Designing an antibody against a carrier domain-containing protein

The target is a carrier domain-containing protein from the Terrabacteria group, possibly a single domain of it. Its site consists of helices and an intervening loop, with several acidic side chains beside exposed hydrophobic ones.

Target sequence: MSLLARVTFCLCSQFMGSQSMSSVLDRITQLIDENLEVDGQPLGRPLDIDINIADAGVPSGDIIAFWKLVNEEFGIEISGEDFAELLTVRSLIKYLETHAG

Starting antibody Fv: VH: EVQLQESGPSLVKPSQTLSLTCSVTGDSVTSYSRSWIRKFPGNKLEYMGYISPKGVTKYHPSLKSRISITRDTSKNQYYLQLNSVTTEDTATYYCARHPFDYWGQGTSVTVSS VL: DIVLTQSPATLSVTPGDSVSLSCRASQSIDTILHWYQQKSHESPRLLIKYASELLSGIPSRFSGSGSGTDFTLSINSVETEDFGMYFCQQTYKFPFTFGGGTKLEIK

In silico complex, binder last:
């Protein structure tokens, strides 16, 4: 391995390791930022990971669209019924850390 | 190109264990949830269960006492084991990945003495 | 378990006809209903996901509609390659279930 390849691999491992420890949080936060709104505004900042996105006012159609994106992003099939029990960011992250990566 | 291919016996005797293999090419078996689905004579489809990227399994309740889904990441394969089969387990068995956009070709299994 | 009832069981048509296939759920599943085509000796092919989202590469003569309990797959101007079995599937509640199928056959 060249020195440049070693540096690149180390940075990638650290980034992937950091992404692995908090990567579900970062990936979910990005999906939320890109796809969820209340009254045309992004879901609040800072994001309260204990907020229930339905209680925050995200329309049900947008919640369904978000759920589809979560399944695609993580390569899994969360049933609609199970997702209805995962509407806090914290609960969704915990489920994904247990079932996906 | 992602491909899935089932393999295993076409004939199994009642009370024995059916064992099938799904060979995956074009992606990693751990990148997606991996499913088994079967189609009975008469065109009835049944979702049997899955194994998640982290290895968590979920099984149809009617099969839970006799089904096992496992994988071998070094071979890029995942497996179905169905214990104590009866003639009612005669079906075409498919492996598939989420979001069900890739299926294997199917393998026909007959349970008969 | 959520039961999906497809009707009719068999639909005999001439190429060029437009048809509608029904799938009815035993309880609301929102829009979480998918449609598959299966031709003889082939594996199922996903056509439509989430009631109305046409997959890439599927001809635009296919469309889906519905929410709650009543869902429809429509084929505008049936072509000869469209004959075969059609299944609906829900992924709202585990165990995921399929309908009994509609056979689309040439008249």
């Amino acid at each position: 391995m060249s020195l440049l390849a070693r540096v690149t691999f180390c940075l990638c491992s650290q980034f992937m390791g950091s992404q692995s420890m908090s990567s579900v949080l970062d990936r979910i936060t990005q999906l939320i930022d890109e796809n969820l709104e209340v009254d045309g505004q992004p879901l609040g900042r800072p994001l309260d990971i204990d907020i229930n996105i339905a209680d925050a006012g995200v329309p049900s159609g947008d919640i369904i669209a978000f759920w589809k994106l979560v399944n695609e992003e993580f390569g899994i099939e969360i049933s609609g019924e199970d997702f209805a029990e995962l509407l806090t960011v914290r609960s969704l992250i915990k489920y994904l850390e247990t079932h996906a990566g | 190109e992602v491909q899935l291919q089932e393999s295993g016996p076409s004939l199994v005797k009642p009370s024995q264990t059916l064992s099938l293999t799904c060979s995956v090419t074009g992606d990693s078996v751990t990148s997606y949830s991996r499913s088994w689905i079967r189609k009975f004579p008469g065109n009835k489809l049944e979702y049997m269960g899955y194994i998640s990227p982290k290895g968590v399994t979920k099984y149809h309740p009617s099969l839970k006492s006799r089904i096992s889904i496992t994988r071998d990441t070094s071979k890029n394969q995942y497996y179905l084991q169905l214990n104590s089969v009866t003639t009612e387990d005669t079906a075409t068995y498919y492996c598939a990945r989420h979001p069900f956009d890739y299926w294997g070709q199917g393998t026909s299994v007959t349970v008969s003495s | 378990d959520i039961v999906l009832t497809q009707s009719p069981a068999t639909l005999s048509v001439t190429p060029g006809d437009s048809v509608s296939l029904s799938c009815r759920a035993s309880q609301s599943i929102d829009t979480i209903l998918h449609w598959y085509q299966q031709k003889s000796h082939e594996s199922p092919r996903l056509l439509i996901k989430y009631a109305s989202e046409l997959l890439s590469g599927i001809p635009s003569r296919f469309s889906g509609s519905g929410s709650g309990t009543d869902f429809t797959l429509s084929i505008n101007s049936v072509e000869t390659e469209d004959f075969g079995m059609y299944f609906c599937q829900q992924t709202y509640k585990f165990p995921f279930t399929f309908g009994g199928g509609t056979k689309l056959e040439i008249k």

Numbering is sequential along each chain. Every structure and every shift in binding here comes from computation, not experiment. Each design is built on, and compared with, the best design so far.

1. What does light-chain T91R/K93L do to the starting antibody? Prediction: it underperforms badly in silico. Originally, T91 hydrogen-bonds to target E77 and K93 rests against target E81. The mutant cannot be placed reliably. Arginine may be too bulky despite its complementary charge, but leucine also removes a positive charge beside an acid.

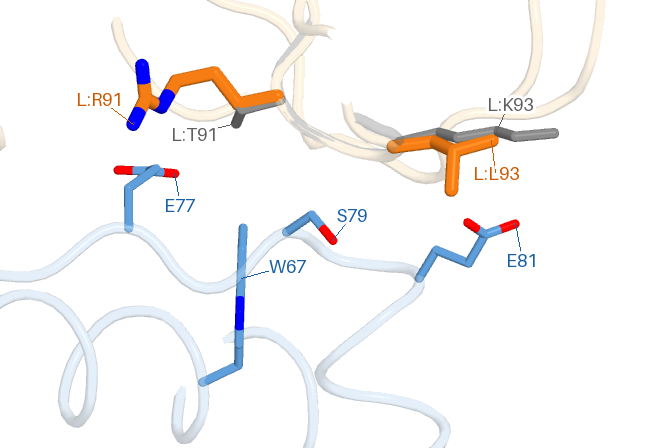
Light-chain T91R/K93L overlaid on the earlier pose, with old side chains gray, new ones orange, and target W67, E77, S79 and E81 blue. Dashes in these pictures mark polar contacts in a single prediction; only those that persist from model to model count as bonds in the text.

2. What about removing a single hydroxyl, with light-chain Y92F? Prediction: the design underperforms. Y92 bonds to target G80 and E81 through its backbone, which phenylalanine could also do. The new pose is uncertain, and the contacts leave the loss unexplained.

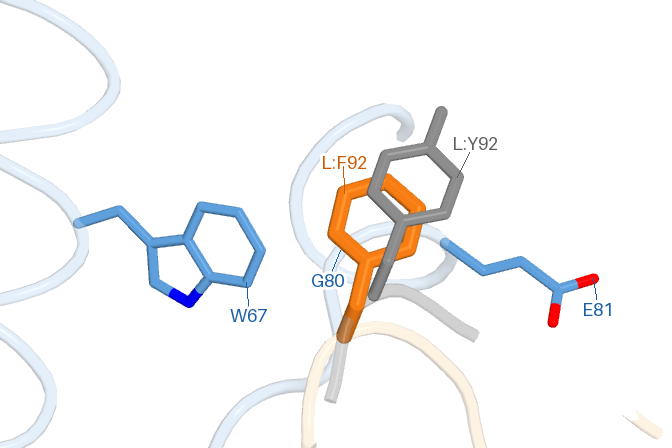
Light-chain Y92F beside target W67, G80 and E81.

3. How does heavy-chain S31V fare with light-chain I32N? Prediction: the pair underperforms by a wide margin. S31 has no lasting target contact, while I32 leans on target W67. No dependable complex emerges. A polar amide may suit that aromatic surface poorly, though either mutation could be responsible.

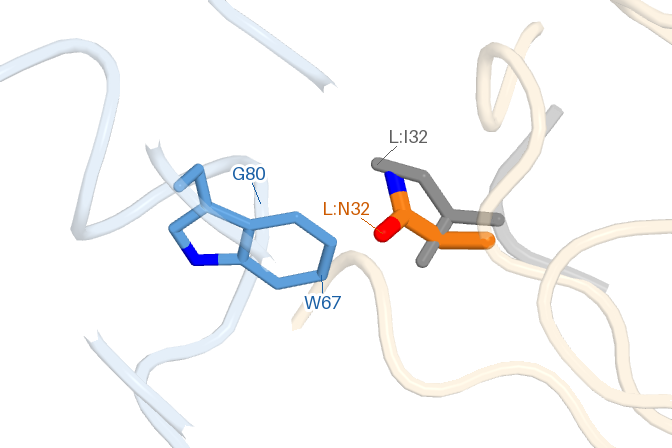
Light-chain I32N on the earlier pose, near target W67 and G80.

4. Suppose we combine heavy-chain S33D with light-chain F96A? Prediction: this underperforms severely. S33 shares a backbone hydrogen bond with target G75, and F96 covers target E77 and S79. With the new arrangement unresolved, we can only suspect the lost ring, the acid added near E77, or both.

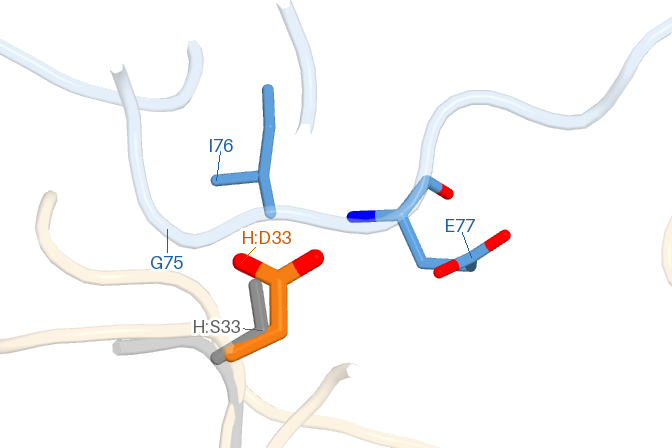
Heavy-chain S33D on the earlier pose, near target G75, I76 and E77.

5. What follows from heavy-chain S52A? Prediction: performance is about level, and serine stays. Alanine still touches target H99 but gives up serine's hydrogen bond to its backbone, suggesting that bond is dispensable. Heavy-chain K54 gains contact with target G101, while heavy-chain H98 loses target G75 and I76.

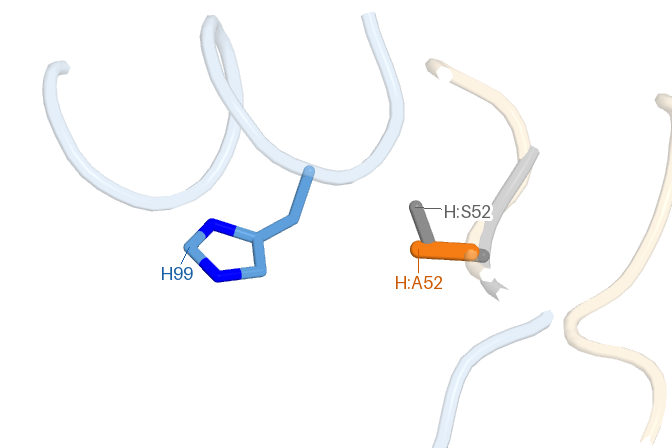
Heavy-chain S52A beside target H99.

6. How about heavy-chain F100H with light-chain Y50N? Prediction: it strongly underperforms in silico. F100 only grazes target E77, whereas Y50 lies against target K68. Both become smaller and more polar, which may cost packing at the interface or within the antibody, but the modelled pose is too uncertain to tell.

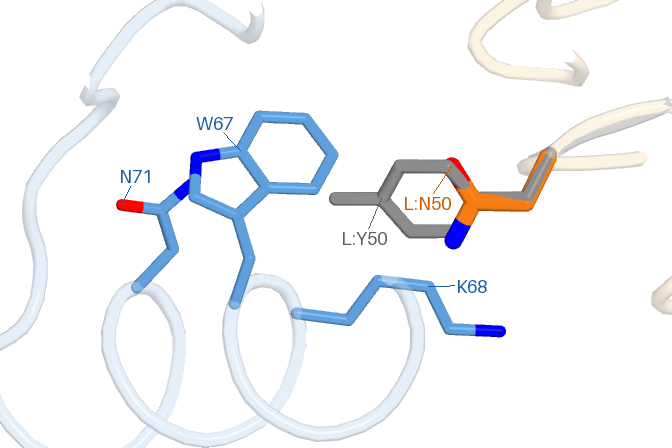
Light-chain Y50N on the earlier pose, near target W67, K68 and N71.

7. What happens with heavy-chain S33D/H98D? Prediction: it underperforms heavily. S33 bonds to target G75, while H98 packs along target G75 to E77 and hydrogen-bonds to E77 and the I76 backbone. The mutant has no trustworthy placement; plausibly, E77 repels the new acids.

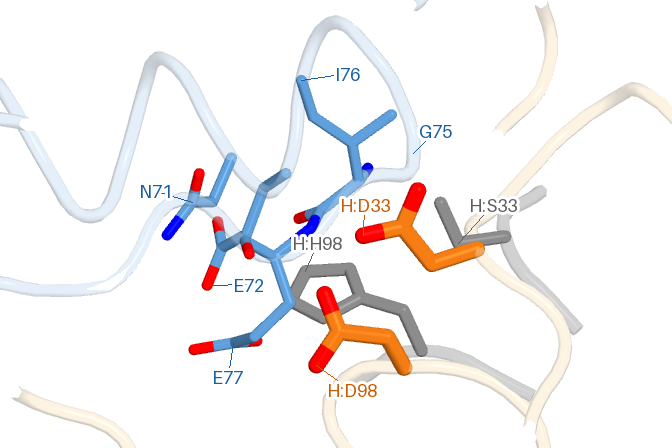
Heavy-chain S33D/H98D on the earlier pose, near target G75, I76 and E77.

8. And heavy-chain S33N with light-chain Y92D? Prediction: this greatly underperforms, leaving no clear binding mode. Both original residues make backbone bonds, S33 to target G75 and Y92 to target G80 and E81. Aspartate near E81 may be repelled, although its effect cannot be separated from the asparagine's.

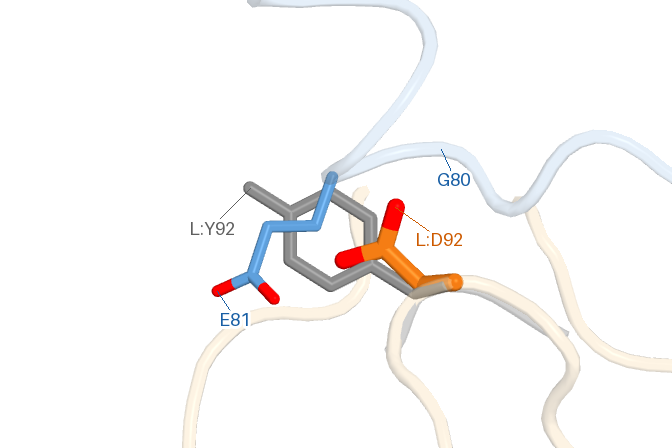
Light-chain Y92D on the earlier pose, near target G80 and E81.

9. Where does heavy-chain V56A with light-chain K93T take us? Prediction: the combination underperforms, so the start remains the best design so far. V56 touches target H99, and K93 touches target E81. Shorter side chains may fail to reach them, but the new contacts are uncertain.

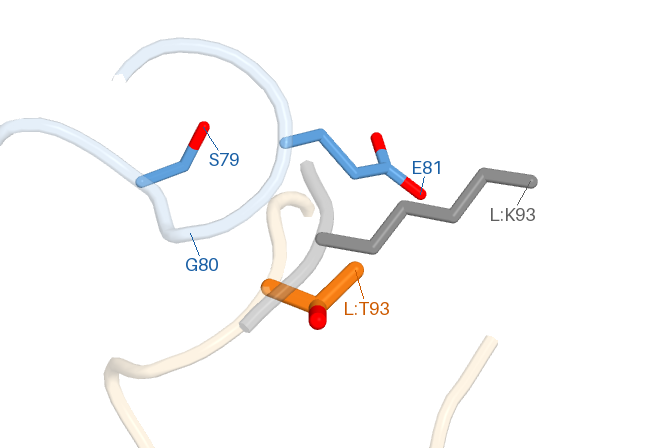
Light-chain K93T beside target S79, G80 and E81.

10. What if light-chain D30W replaces a small acid with a large ring? Prediction: it outperforms the start in silico and is carried forward. Both residues contact target I64, but tryptophan probably offers that hydrophobic side chain a better partner. Elsewhere, heavy-chain V56 picks up target T98.

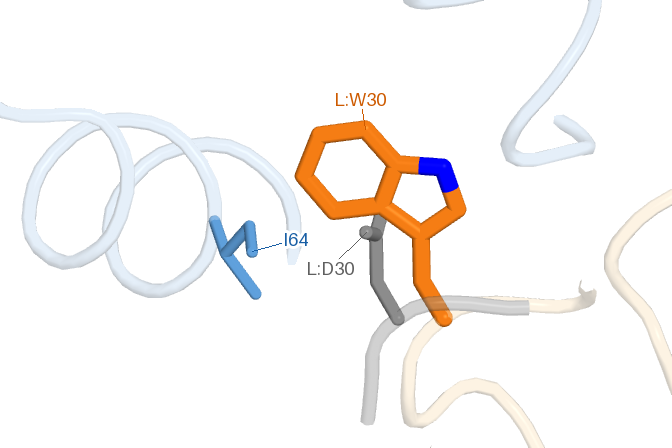
Light-chain D30W beside target I64.

11. How does the interface respond to heavy-chain P53H? Prediction: the design sharply underperforms the best design so far. Proline nestles against target I76 and A100, and histidine yields no reliable complex. This spot seems to need proline's compact nonpolar shape, its restraint on the loop, or both.

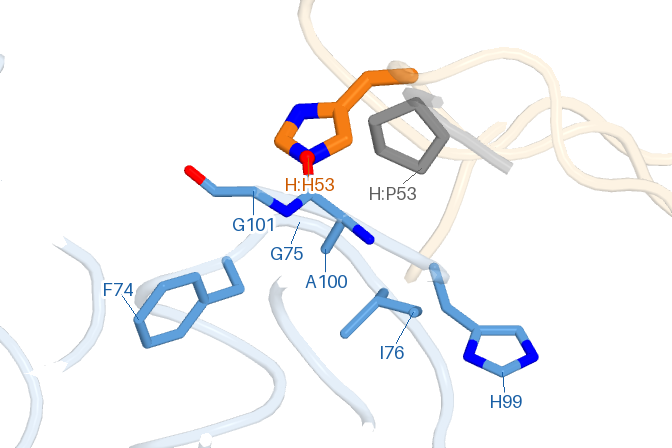
Heavy-chain P53H among target F74 to I76 and H99 to G101.

12. What do you expect from heavy-chain S33H with light-chain T31E? Prediction: the pair outperforms, and both are kept. H33 retains the backbone bond to target G75, adds packing against target I76 and E77, and hydrogen-bonds to the E77 backbone. Its ring may supply a fit that aspartate and asparagine lack. Where T31 had no stable contact, E31 touches target I64 and forms a salt bridge with target K68. Either mutation could drive the gain, which comes despite light-chain K49 losing its bridge to target E72.

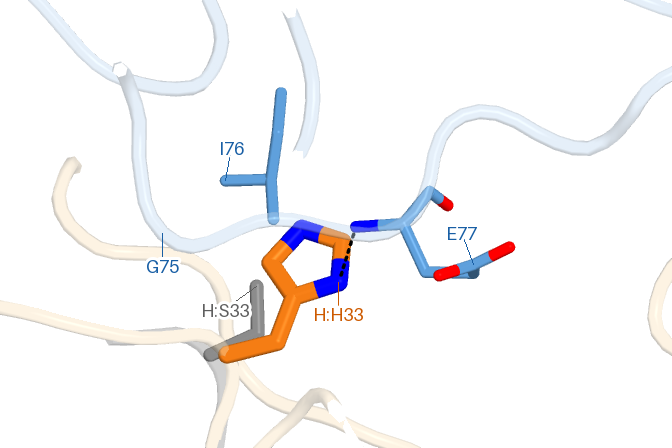
Heavy-chain S33H beside target G75, I76 and E77.

13. What does a charge bring in heavy-chain S52D? Prediction: roughly a tie, so serine remains. Aspartate hydrogen-bonds to the side chain of target H99 instead of its backbone. Meanwhile, heavy-chain K54 loses its backbone bond to H99, heavy-chain V56 leaves target T98, and light-chain T91 loses a backbone bond to target G80. The changes may offset one another.

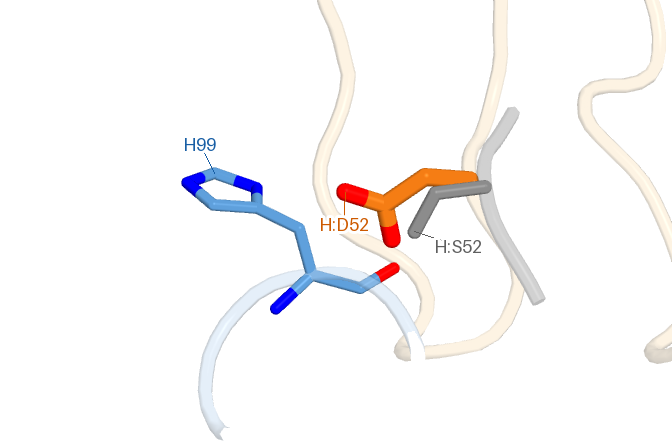
Heavy-chain S52D beside target H99.

14. How does heavy-chain P99M do alongside light-chain T91I? Prediction: it outperforms in silico and becomes the best design so far. M99 just brushes target E77, where proline had no steady contact. I91 surrenders threonine's hydrogen bond to E77 but keeps the packing and the backbone bond to target G80. Light-chain K49 and K93 gain salt bridges to target E72 and E81, respectively, and heavy-chain H98 bonds to the target N71 backbone. The benefit may therefore be indirect, and neither mutation can claim it alone.

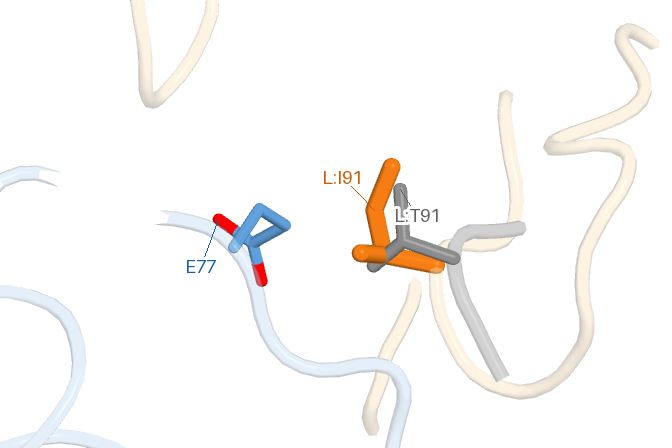
Light-chain T91I beside target E77.

15. What if light-chain I32G removes a side chain altogether? Prediction: the design outperforms, and glycine is adopted. Unlike isoleucine, it scarcely reaches target W67, but light-chain W30 now packs against W67 and target A84. Heavy-chain M99 also meets target E72, while light-chain E31 leaves target I64. Glycine probably makes room for the tryptophan, which the earlier I32N design did not have.

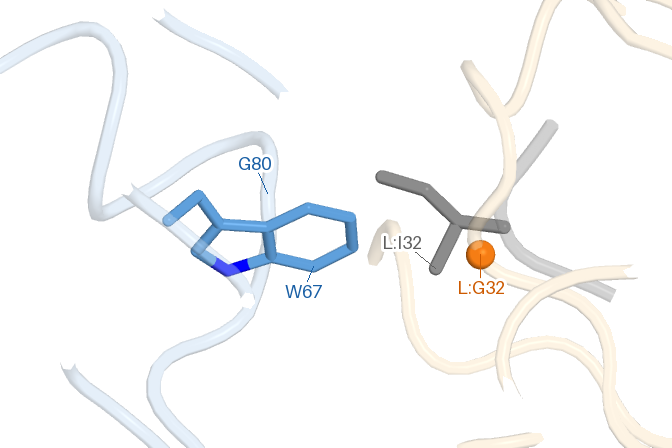
Light-chain I32G beside target W67 and G80.

16. What comes of light-chain K93H? Prediction: little changes, and lysine is retained. Histidine preserves the packing against target E81 and adds a hydrogen bond to it. Target E72 loses both its contact with heavy-chain M99 and a like-charged neighbour, light-chain E53, so gains and losses may balance.

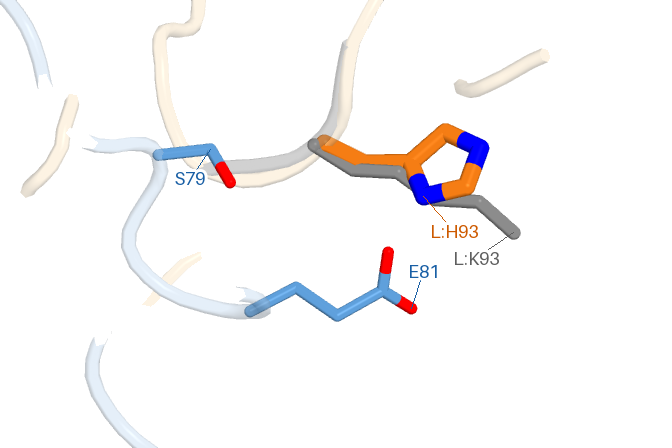
Light-chain K93H beside target S79 and E81.

17. How much does the branching changed by light-chain I91L matter? Prediction: the two designs perform about equally, and isoleucine stays. Leucine keeps the contact with target E77 and the backbone bond to target G80 but loses target W67. Light-chain E31 shifts its packing from target K68 to I64. Either medium-sized hydrophobic residue appears to fit.

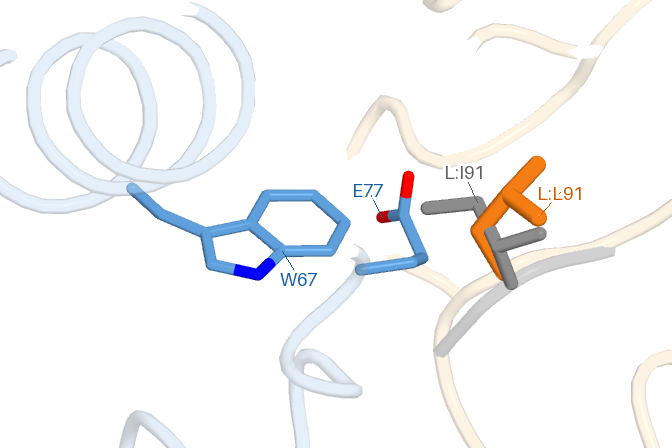
Light-chain I91L beside target W67 and E77.

The best design overall is design 15, carrying heavy-chain S33H/P99M and light-chain D30W/T31E/I32G/T91I. It far outperforms the start in silico, and its interface is modelled with confidence.

Final sequence: VH: EVQLQESGPSLVKPSQTLSLTCSVTGDSVTSYHRSWIRKFPGNKLEYMGYISPKGVTKYHPSLKSRISITRDTSKNQYYLQLNSVTTEDTATYYCARHMFDYWGQGTSVTVSS VL: DIVLTQSPATLSVTPGDSVSLSCRASQSIWEGLHWYQQKSHESPRLLIKYASELLSGIPSRFSGSGSGTDFTLSINSVETEDFGMYFCQQIYKFPFTFGGGTKLEIK

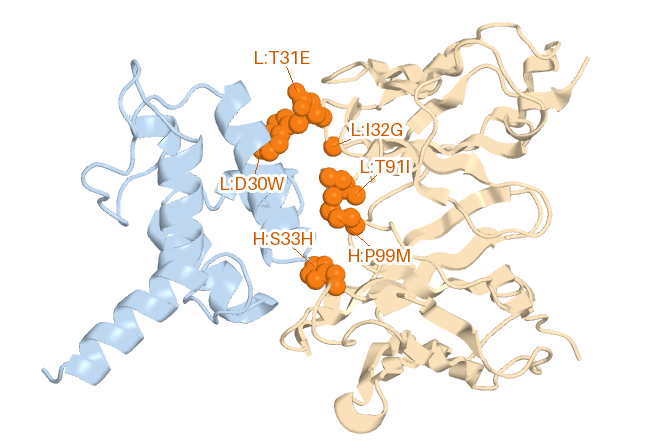
The final complex, with the target pale blue, the antibody pale orange, and side chains that differ from the start as orange spheres.

What, then, does this target want from a binder? At target I64, W67 and A84, the predictions favor a large aromatic at light-chain 30, with glycine at 32 apparently giving it room. Along the target loop from G75 to S79, they favor histidines at heavy-chain 33 and 98, a medium hydrophobic residue at light-chain 91, and retained light-chain F96, though most of this evidence comes from paired mutations. Single mutations support keeping heavy-chain P53 against target I76 and A100, and light-chain Y92 beside target G80 and E81. Heavy-chain 52 tolerates alanine or aspartate, and light-chain 93 tolerates histidine.

Charge is best matched locally: the final model pairs light-chain E31 with target K68, light-chain K49 with target E72, and heavy-chain K58 with target D82. The predictions disfavor designs that put acids near target E77 or E81, place arginine at light-chain 91, or strip the rings from light-chain Y50, Y92 or F96.